Designing a minibinder against orotate phosphoribosyltransferase

The surface this binder covers is a stretch of mostly hydrophobic helix faces and a neighbouring strand, bordered by charged side chains. It belongs to orotate phosphoribosyltransferase from Euryarchaeota, and the 63-residue binder lies across it with two helices and an N-terminal loop. All structures and outcomes here are computed predictions, with no binding measurements behind them.

Target: MLEELIKRSGAIKFGDFLLRSGKRSHYYIDKYMFETDPEALRGIAEEIAKRIDPRDFDRVAGVELGGVPLAVAVSLKTGLKSLFIRKRQKEYGTANRIEGDFRSGMRILLVEDVVTTGGALLDAINIIEEAGGIVKKIFVVVDRMEGGVERIREKYDVEVLTNVRSLGISEEIRKS

Starting binder: QKYYNLNSAKDKEELFKAIFKALKKIAKADGYDSEEAEELVQEQMKMFFKIFKDLIEEEEENN

Backbone model:
């Protein structure tokens, strides 16, 4: 069901891509395709909403840019107000890397669209925790199975909705 | 086939509009009327738009 919504959005691109590592890849995930498809984005938000009790959280947060539409879609399904996490401070004296009504002690549902090595997700967790927030649960829509989820799961409650194997992509990676 | 990238300000604007439109459709499908859907999505997208403008300004300064 969820995998079909993601596929029908056109998010999975097949072709011949040269990666920076020098390896070739036969696929690319354009997360914005499923994030701009109302049926797919709504279905993802419904799956997340079914797996939580909104009373356990004060806010749903997403990381710029791809986490923003995801966080808003979950906000619409759950009634949780959203927060957006900036990747960078703009300038000296720029205050807040968290956009929205945030206060120390808030329990945060963190949502992320695609995880590879987990670097962006870890940075977002650090931003929230340094500001005094509590990252209570994390959802990842697509795990690319590059180790990032496993690393973060050592300390955080991470739930993955799908991965490249369930999407039928991993067979082509092994051939390259 | 269509895909999004963020190579230019125009590409970023197209993405922003597409996201806004998709979220409004979701709100309507969940029972909000058109005015409520517009208000809820627009309020949250104001925060996103602020982030988006900062990214465009950084790109122009570096070019």
């Amino acid at each position: 069901m969820l995998e079909e919504l993601i596929k029908r959005s056109g998010a999975i691109k097949f072709g011949d891509f040269l990666l920076r590592s020098g390896k070739r890849s036969h696929y690319y995930i354009d997360k914005y395709m499923f994030e701009t498809d109302p049926e797919a984005l709504r279905g993802i938000a419904e799956e997340i909403a079914k797996r939580i009790d909104p009373r356990d959280f004060d806010r749903v947060a997403g990381v710029e840019l791809g986490g923003v539409p995801l966080a808003v879609a979950v906000s619409l399904k759950t009634g949780l107000k959203s927060l957006f996490i900036r990747k960078r401070q703009k300038e000296y004296g720029t205050a807040n890397r968290i956009e929205g009504d945030f206060r120390s002690g808030m329990r945060i549902l963190l949502v992320e669209d695609v995880v590879t090595t987990g670097g962006a997700l870890l940075d977002a967790i650090n931003i929230i925790e340094e500001a005094g927030g509590i990252v209570k649960k994390i959802f990842v829509v697509v795990d690319r199975m590059e180790g990032g989820v496993e690393r973060i799961r050592e300390k955080y409650d991470v739930e993955v909705l799908t991965n490249v194997r369930s999407l039928g992509i991993s067979e082509e990676i092994r051939k390259s | 086939q269509k895909y999004y990238n963020l190579n230019s300000a125009k590409d970023k604007e197209e993405l922003f509009k597409a996201i806004f439109k998709a979220l409004k459709k979701i709100a309507k499908a969940d029972g909000y009327d058109s005015e409520e859907a517009e208000e809820l999505v627009q309020e949250q997208m104001k925060m996103f738009f602020k982030i988006f403008k900062d990214l465009i300004e950084e790109e122009e300064e570096n070019n």

Changes are always on the binder. Each mutant is built from and compared with the parent, meaning the best design so far.

1. Ala22Gln, Asp30Phe and Lys50Gln together score below the parent. Phe30 trades salt bridges to target Arg42 and Lys77 for broad packing, while Gln50 loses the salt bridge to target Glu99. Gln22 meets target Thr36 and Pro38 as alanine does, so either its bulk or the lost charge pairs could be responsible.

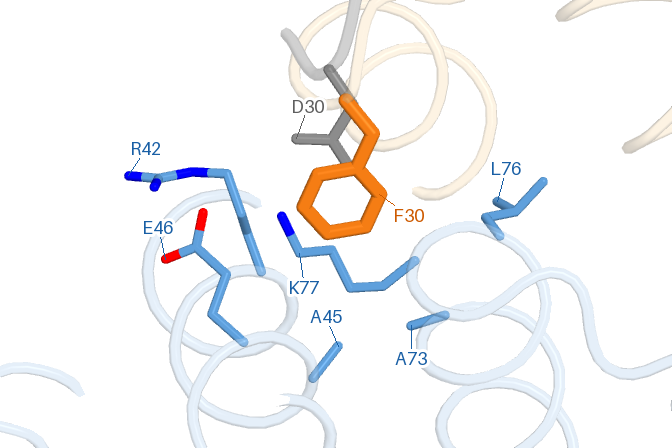
Asp30Phe, with the old side chain gray, the new one orange, and target residues including Arg42, Glu46 and Lys77 blue. Only one of the repeated predictions is pictured each time, with dashes for its possible hydrogen bonds; the description keeps to bonds found in a majority of the models.

2. With Ala22Leu and Lys50Phe, predicted affinity falls sharply. The binder cannot be placed reliably, so there are no new contacts to read. Leucine may crowd target Thr36 and Pro38, and phenylalanine cannot replace lysine's charge opposite target Glu99.

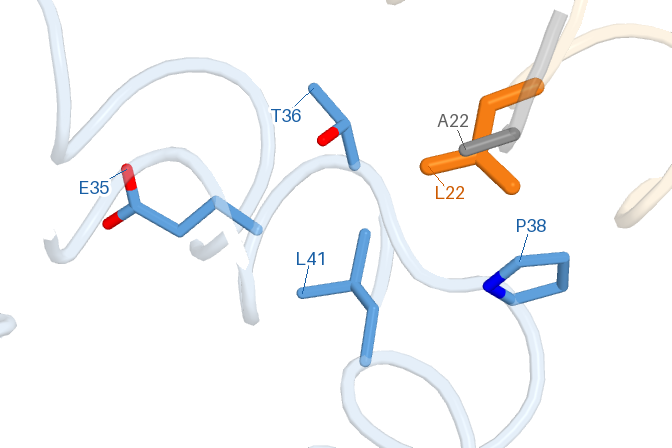
Ala22Leu beside target Thr36, Pro38 and Leu41.

3. Tyr4Leu, Ala22Leu and Leu55Asp come out far behind in the prediction, again without a dependable binding geometry. In the parent, Tyr4 lies against target Tyr32, Met33 and Thr36, and Leu55 against target Leu65. Either could matter, but an enlarged residue 22 is the recurring suspect.

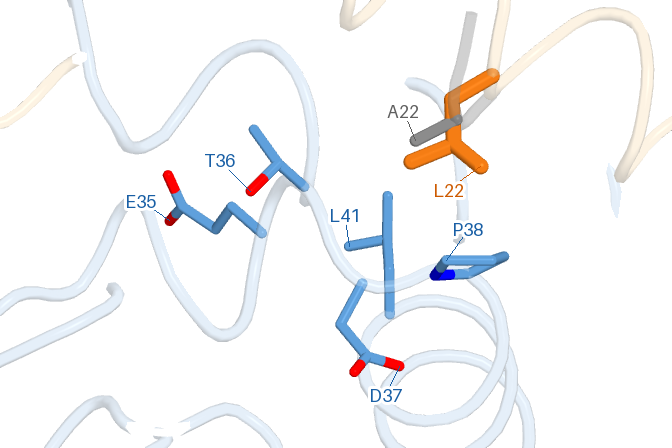
Ala22Leu with target Thr36, Asp37 and Pro38.

4. Asp30Phe with Glu35Lys makes predicted binding much stronger, and this mutant becomes the parent. Asp30 pairs with target Arg42 and Lys77 but sits near the like-charged Glu46. Phe30 packs against all three, plus target Ala45 and Leu76, and binder Tyr32 gains a hydrogen bond to the Leu76 backbone. Charged side chains have hydrocarbon stems that can accommodate a ring. Residue 35 makes no lasting contact, so Phe30 is the likelier contributor, which suggests that mutant 1 suffers from its other changes.

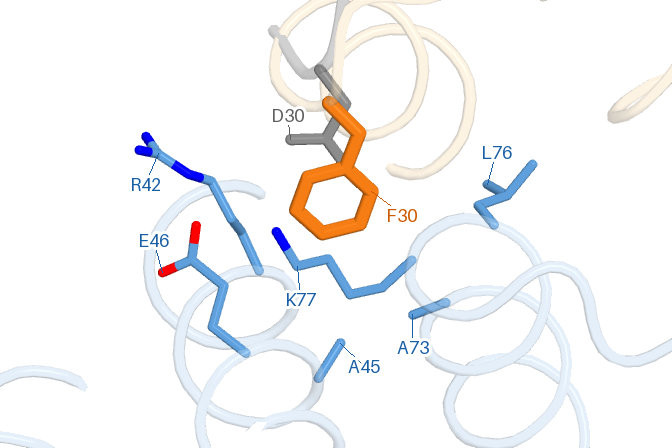
Asp30Phe among target Arg42, Ala45, Glu46, Leu76 and Lys77.

5. Gln44Met plus Phe52Trp is expected to hurt considerably. On the second helix, Met44 still touches target Val72 but drops glutamine's hydrogen bond to target Ser82. Trp52 loses phenylalanine's contact with target Leu65, so both changes give something up.

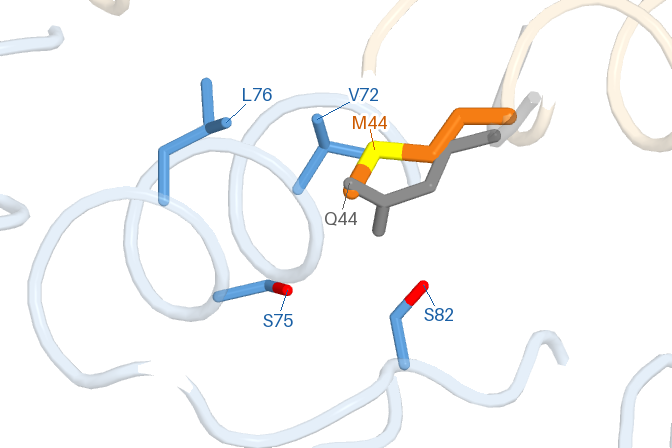
Gln44Met near target Val72, Ser75 and Ser82.

6. Leu15His and Ala18Leu score below the parent. These first-helix positions keep their respective partners, target Tyr32 and Thr36, but the binder's N-terminal loop loses backbone hydrogen bonds to target Lys13 and Asp30. Added polarity or bulk may be displacing the loop.

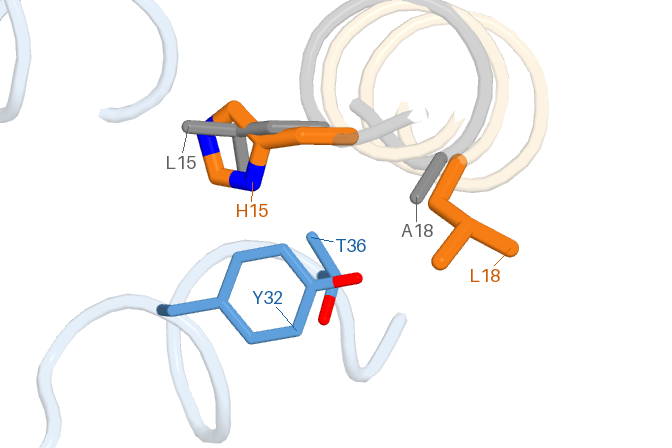
Leu15His and Ala18Leu with target Tyr32 and Thr36.

7. Predicted binding is much weaker with Gln1Tyr and Phe30Arg. Tyr1 settles against target Lys13, and Arg30 hydrogen-bonds to the backbone of target Leu76 and Lys77. Most of the ring's packing disappears, however, as do the loop's backbone hydrogen bonds, and the new contacts apparently cannot compensate.

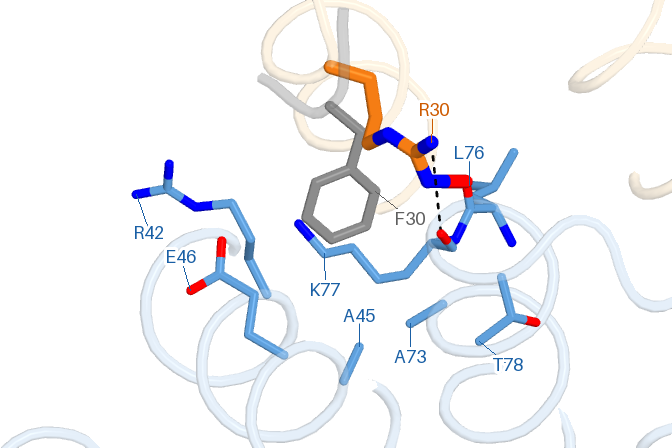
Phe30Arg beside target Arg42, Leu76 and Lys77.

8. Ala27Met, Ile51Val and Glu58Pro land far behind in the prediction. Residue 27 stays on target Leu76. Ile51 reaches target Glu64, Phe84, Arg86 and Glu99, whereas the shorter valine keeps only Phe84. Pro58 removes a salt bridge to target Arg88 and may also disrupt the helix.

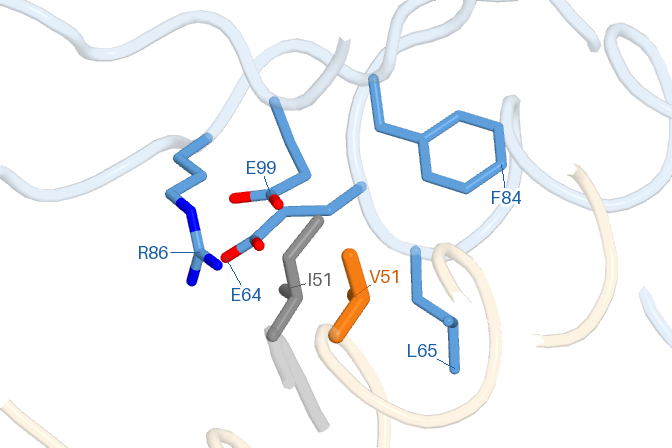
Ile51Val among target Glu64, Phe84, Arg86 and Glu99.

9. For Leu23Val with Ile51Lys, predicted affinity falls steeply, and no trustworthy complex emerges. Valine shortens a side chain resting on target Val72 and Ala73. Lysine puts a charge where isoleucine covers target Phe84, close to the positive Arg86, which is plausibly costly.

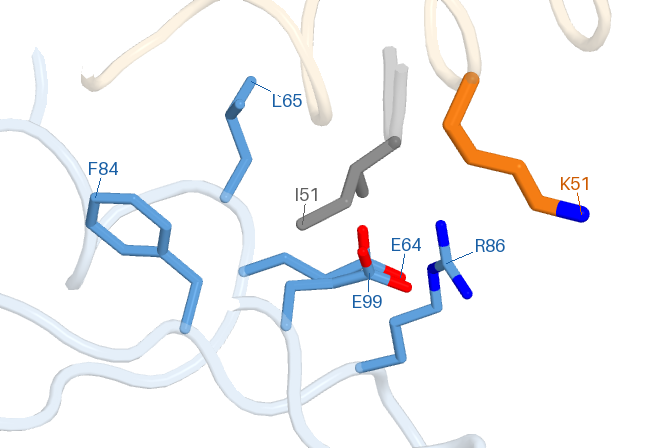
Ile51Lys near target Glu64, Phe84 and Arg86.

10. Lys2Ser and Leu23Ala score about level with the parent, which stays. Ser2 lets go of target Lys13 and Met33, while Ala23 only grazes target Val72 and Leu76. This tolerance of a smaller residue 23 points toward Lys51 as the main problem in mutant 9.

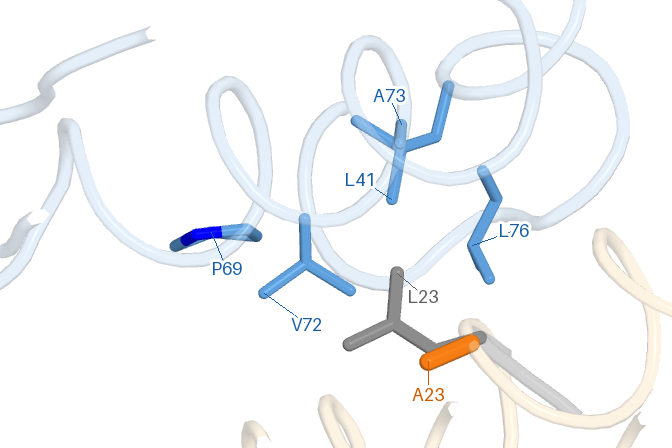
Leu23Ala facing target Val72, Ala73 and Leu76.

11. Phe30Trp with Met47Tyr is expected to hurt. Trp30 keeps phenylalanine's partners, adding target Ala73 and a hydrogen bond to target Glu46. Meanwhile, Tyr47 holds target Phe84 and Gly100 but loses Glu99, and binder Ala27 leaves target Leu76. Those losses may outweigh the larger ring's gains.

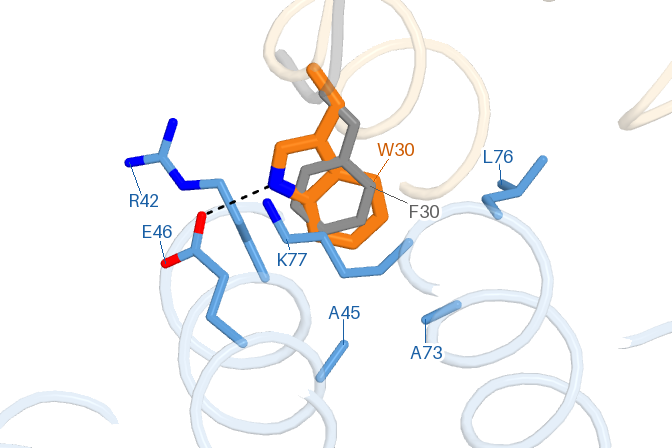
Phe30Trp among target Arg42, Glu46, Ala73 and Leu76.

12. Tyr3Leu and Leu40Lys leave predicted affinity essentially unchanged and are not kept. Leu3 finds target Tyr28, where tyrosine has only glancing contacts elsewhere, and Lys40 largely withdraws from target Leu76. The effects may cancel, or both may be small.

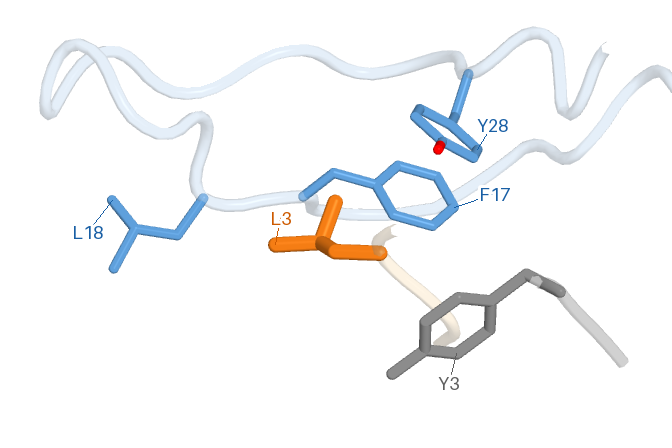
Tyr3Leu near target Phe17 and Tyr28, with the old binder laid onto the new pose.

13. Predicted affinity rises with Ile26Val and Gln44His, and both carry forward. Val26 keeps target Pro38 and Leu41 but releases Arg42. His44 preserves glutamine's contact with target Val72 and hydrogen bond to Ser82, and adds one to Ser75. A polar ring seems suited to this mixed patch, although binder Leu23 and Leu55 also gain packing, and neither change is tested alone.

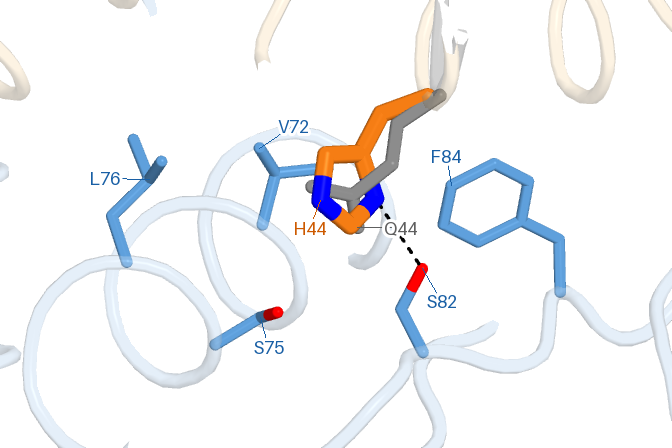
Gln44His with target Val72, Ser75 and Ser82.

14. Tyr4Glu and His44Met score far below the parent. Glu4 touches target Tyr28 but brings a negative charge near target Asp30. Met44 lies on target Val72 and Leu76 without histidine's hydrogen bonds. As in mutant 5, losing the link to target Ser82 is a plausible cost.

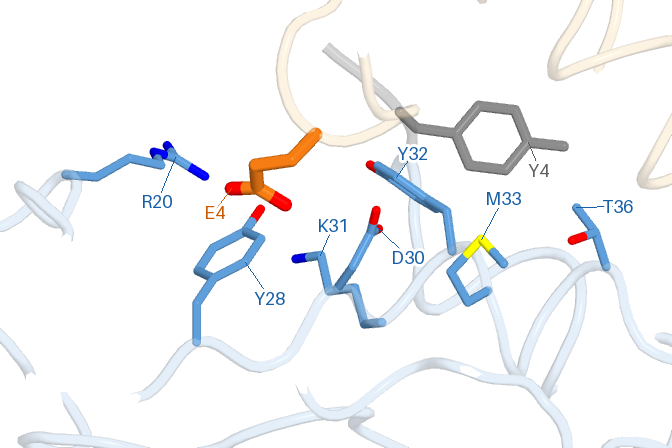
Tyr4Glu beside target Tyr28, Asp30 and Tyr32.

15. Phe30Tyr and Phe48His make predicted binding far weaker. Tyr30 loses target Ala45 and Glu46, perhaps because its hydroxyl fits poorly. His48 exchanges target Leu65 for Glu64, and binder Leu55 loses both. Each change adds polarity where a plain ring provides packing.

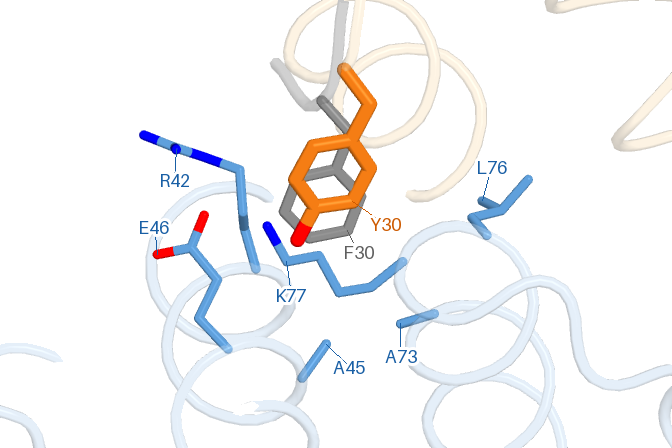
Phe30Tyr among target Arg42, Ala45, Glu46 and Lys77.

16. Leu15Phe, Ile19Thr and Phe52Leu come out ahead in the prediction, giving a new parent. Leu15 contacts only target Tyr32, whereas Phe15 also spans Thr36, Leu65 and Pro69. Thr19 stays on target Pro69, and residue 52 goes from no stable contact to brushing target Leu65. The ring's wider hydrophobic coverage is the likeliest explanation.

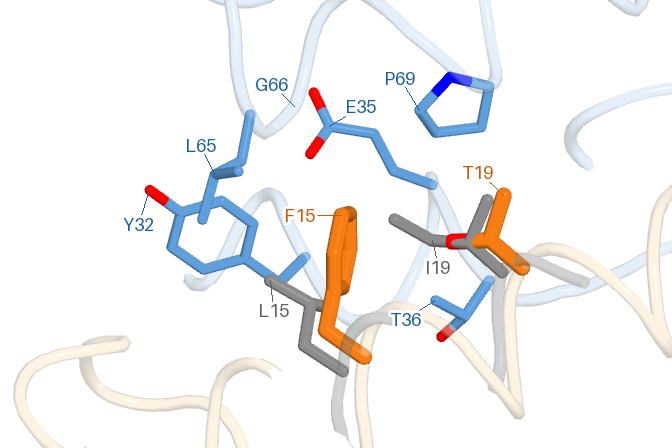
Leu15Phe and Ile19Thr with target Tyr32, Thr36, Leu65 and Pro69.

17. Tyr3Leu with Leu55Asn is expected to make little difference, so the parent stands. Residue 3 moves from target Tyr32 and Met33 to Phe17 and Tyr28. Asn55 replaces packing against target Leu65 with a hydrogen bond to Glu64. Both look like even trades.

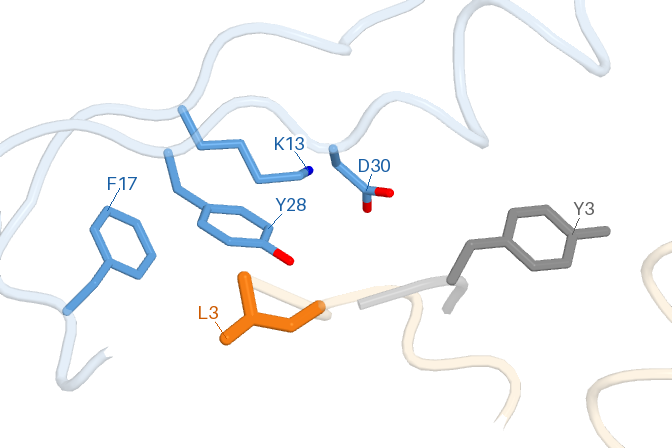
Tyr3Leu near target Lys13, Phe17 and Tyr28, with the old binder superimposed on the new pose.

18. Ala29Ile and His44Tyr roughly tie with the parent in the prediction and are not adopted. Residue 29 remains on target Arg42. Tyr44 packs more widely, against target Val72, Ser75, Ser82 and Phe84, and still hydrogen-bonds to Ser82, now through that residue's backbone. Packing lost by binder Met47 and Phe48 may offset any gain.

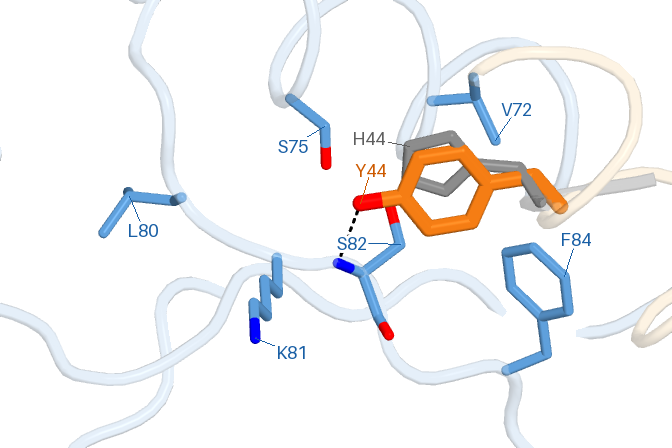
His44Tyr beside target Val72, Ser75, Ser82 and Phe84.

The best design is mutant 16, which scores far above the start in the prediction. It carries Leu15Phe, Ile19Thr, Ile26Val, Asp30Phe, Glu35Lys, Gln44His and Phe52Leu.

Final binder: QKYYNLNSAKDKEEFFKATFKALKKVAKAFGYDSKEAEELVQEHMKMFFKILKDLIEEEEENN

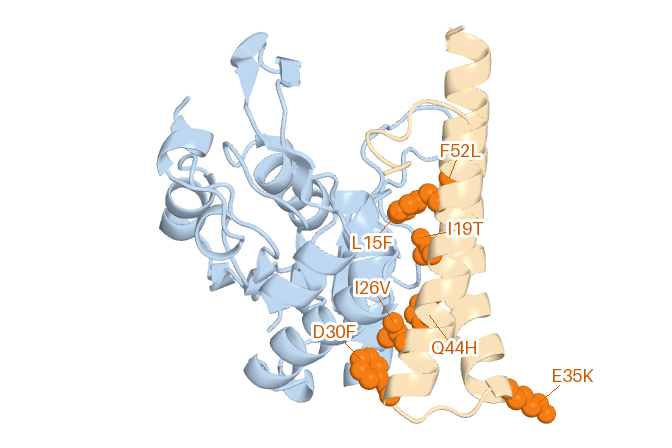
The final complex, with the target pale blue, the binder pale orange and side chains that differ from the start as orange spheres.

Because the changes come in groups, preferences at single positions are inferences. On the binder's first helix, the predictions favor phenylalanine at 30, between target Arg42 and Lys77, phenylalanine at 15, bridging target Tyr32 and Leu65, and a small residue at 22. On the second, they favor a hydrogen-bonding side chain such as histidine at 44, facing target Ser82, and hydrophobic Met47, Phe48 and Ile51 around target Phe84. Binder Lys50, Asp54 and Glu58 supply matching charges for target Glu99, Arg86 and Arg88. Binder positions 2, 3, 29 and 40 look more forgiving. The predictions argue against bulk at 22, charged or polar groups at 30, methionine at 44, an acid at 4, and polar or shortened side chains in the hydrophobic patch at 48 and 51.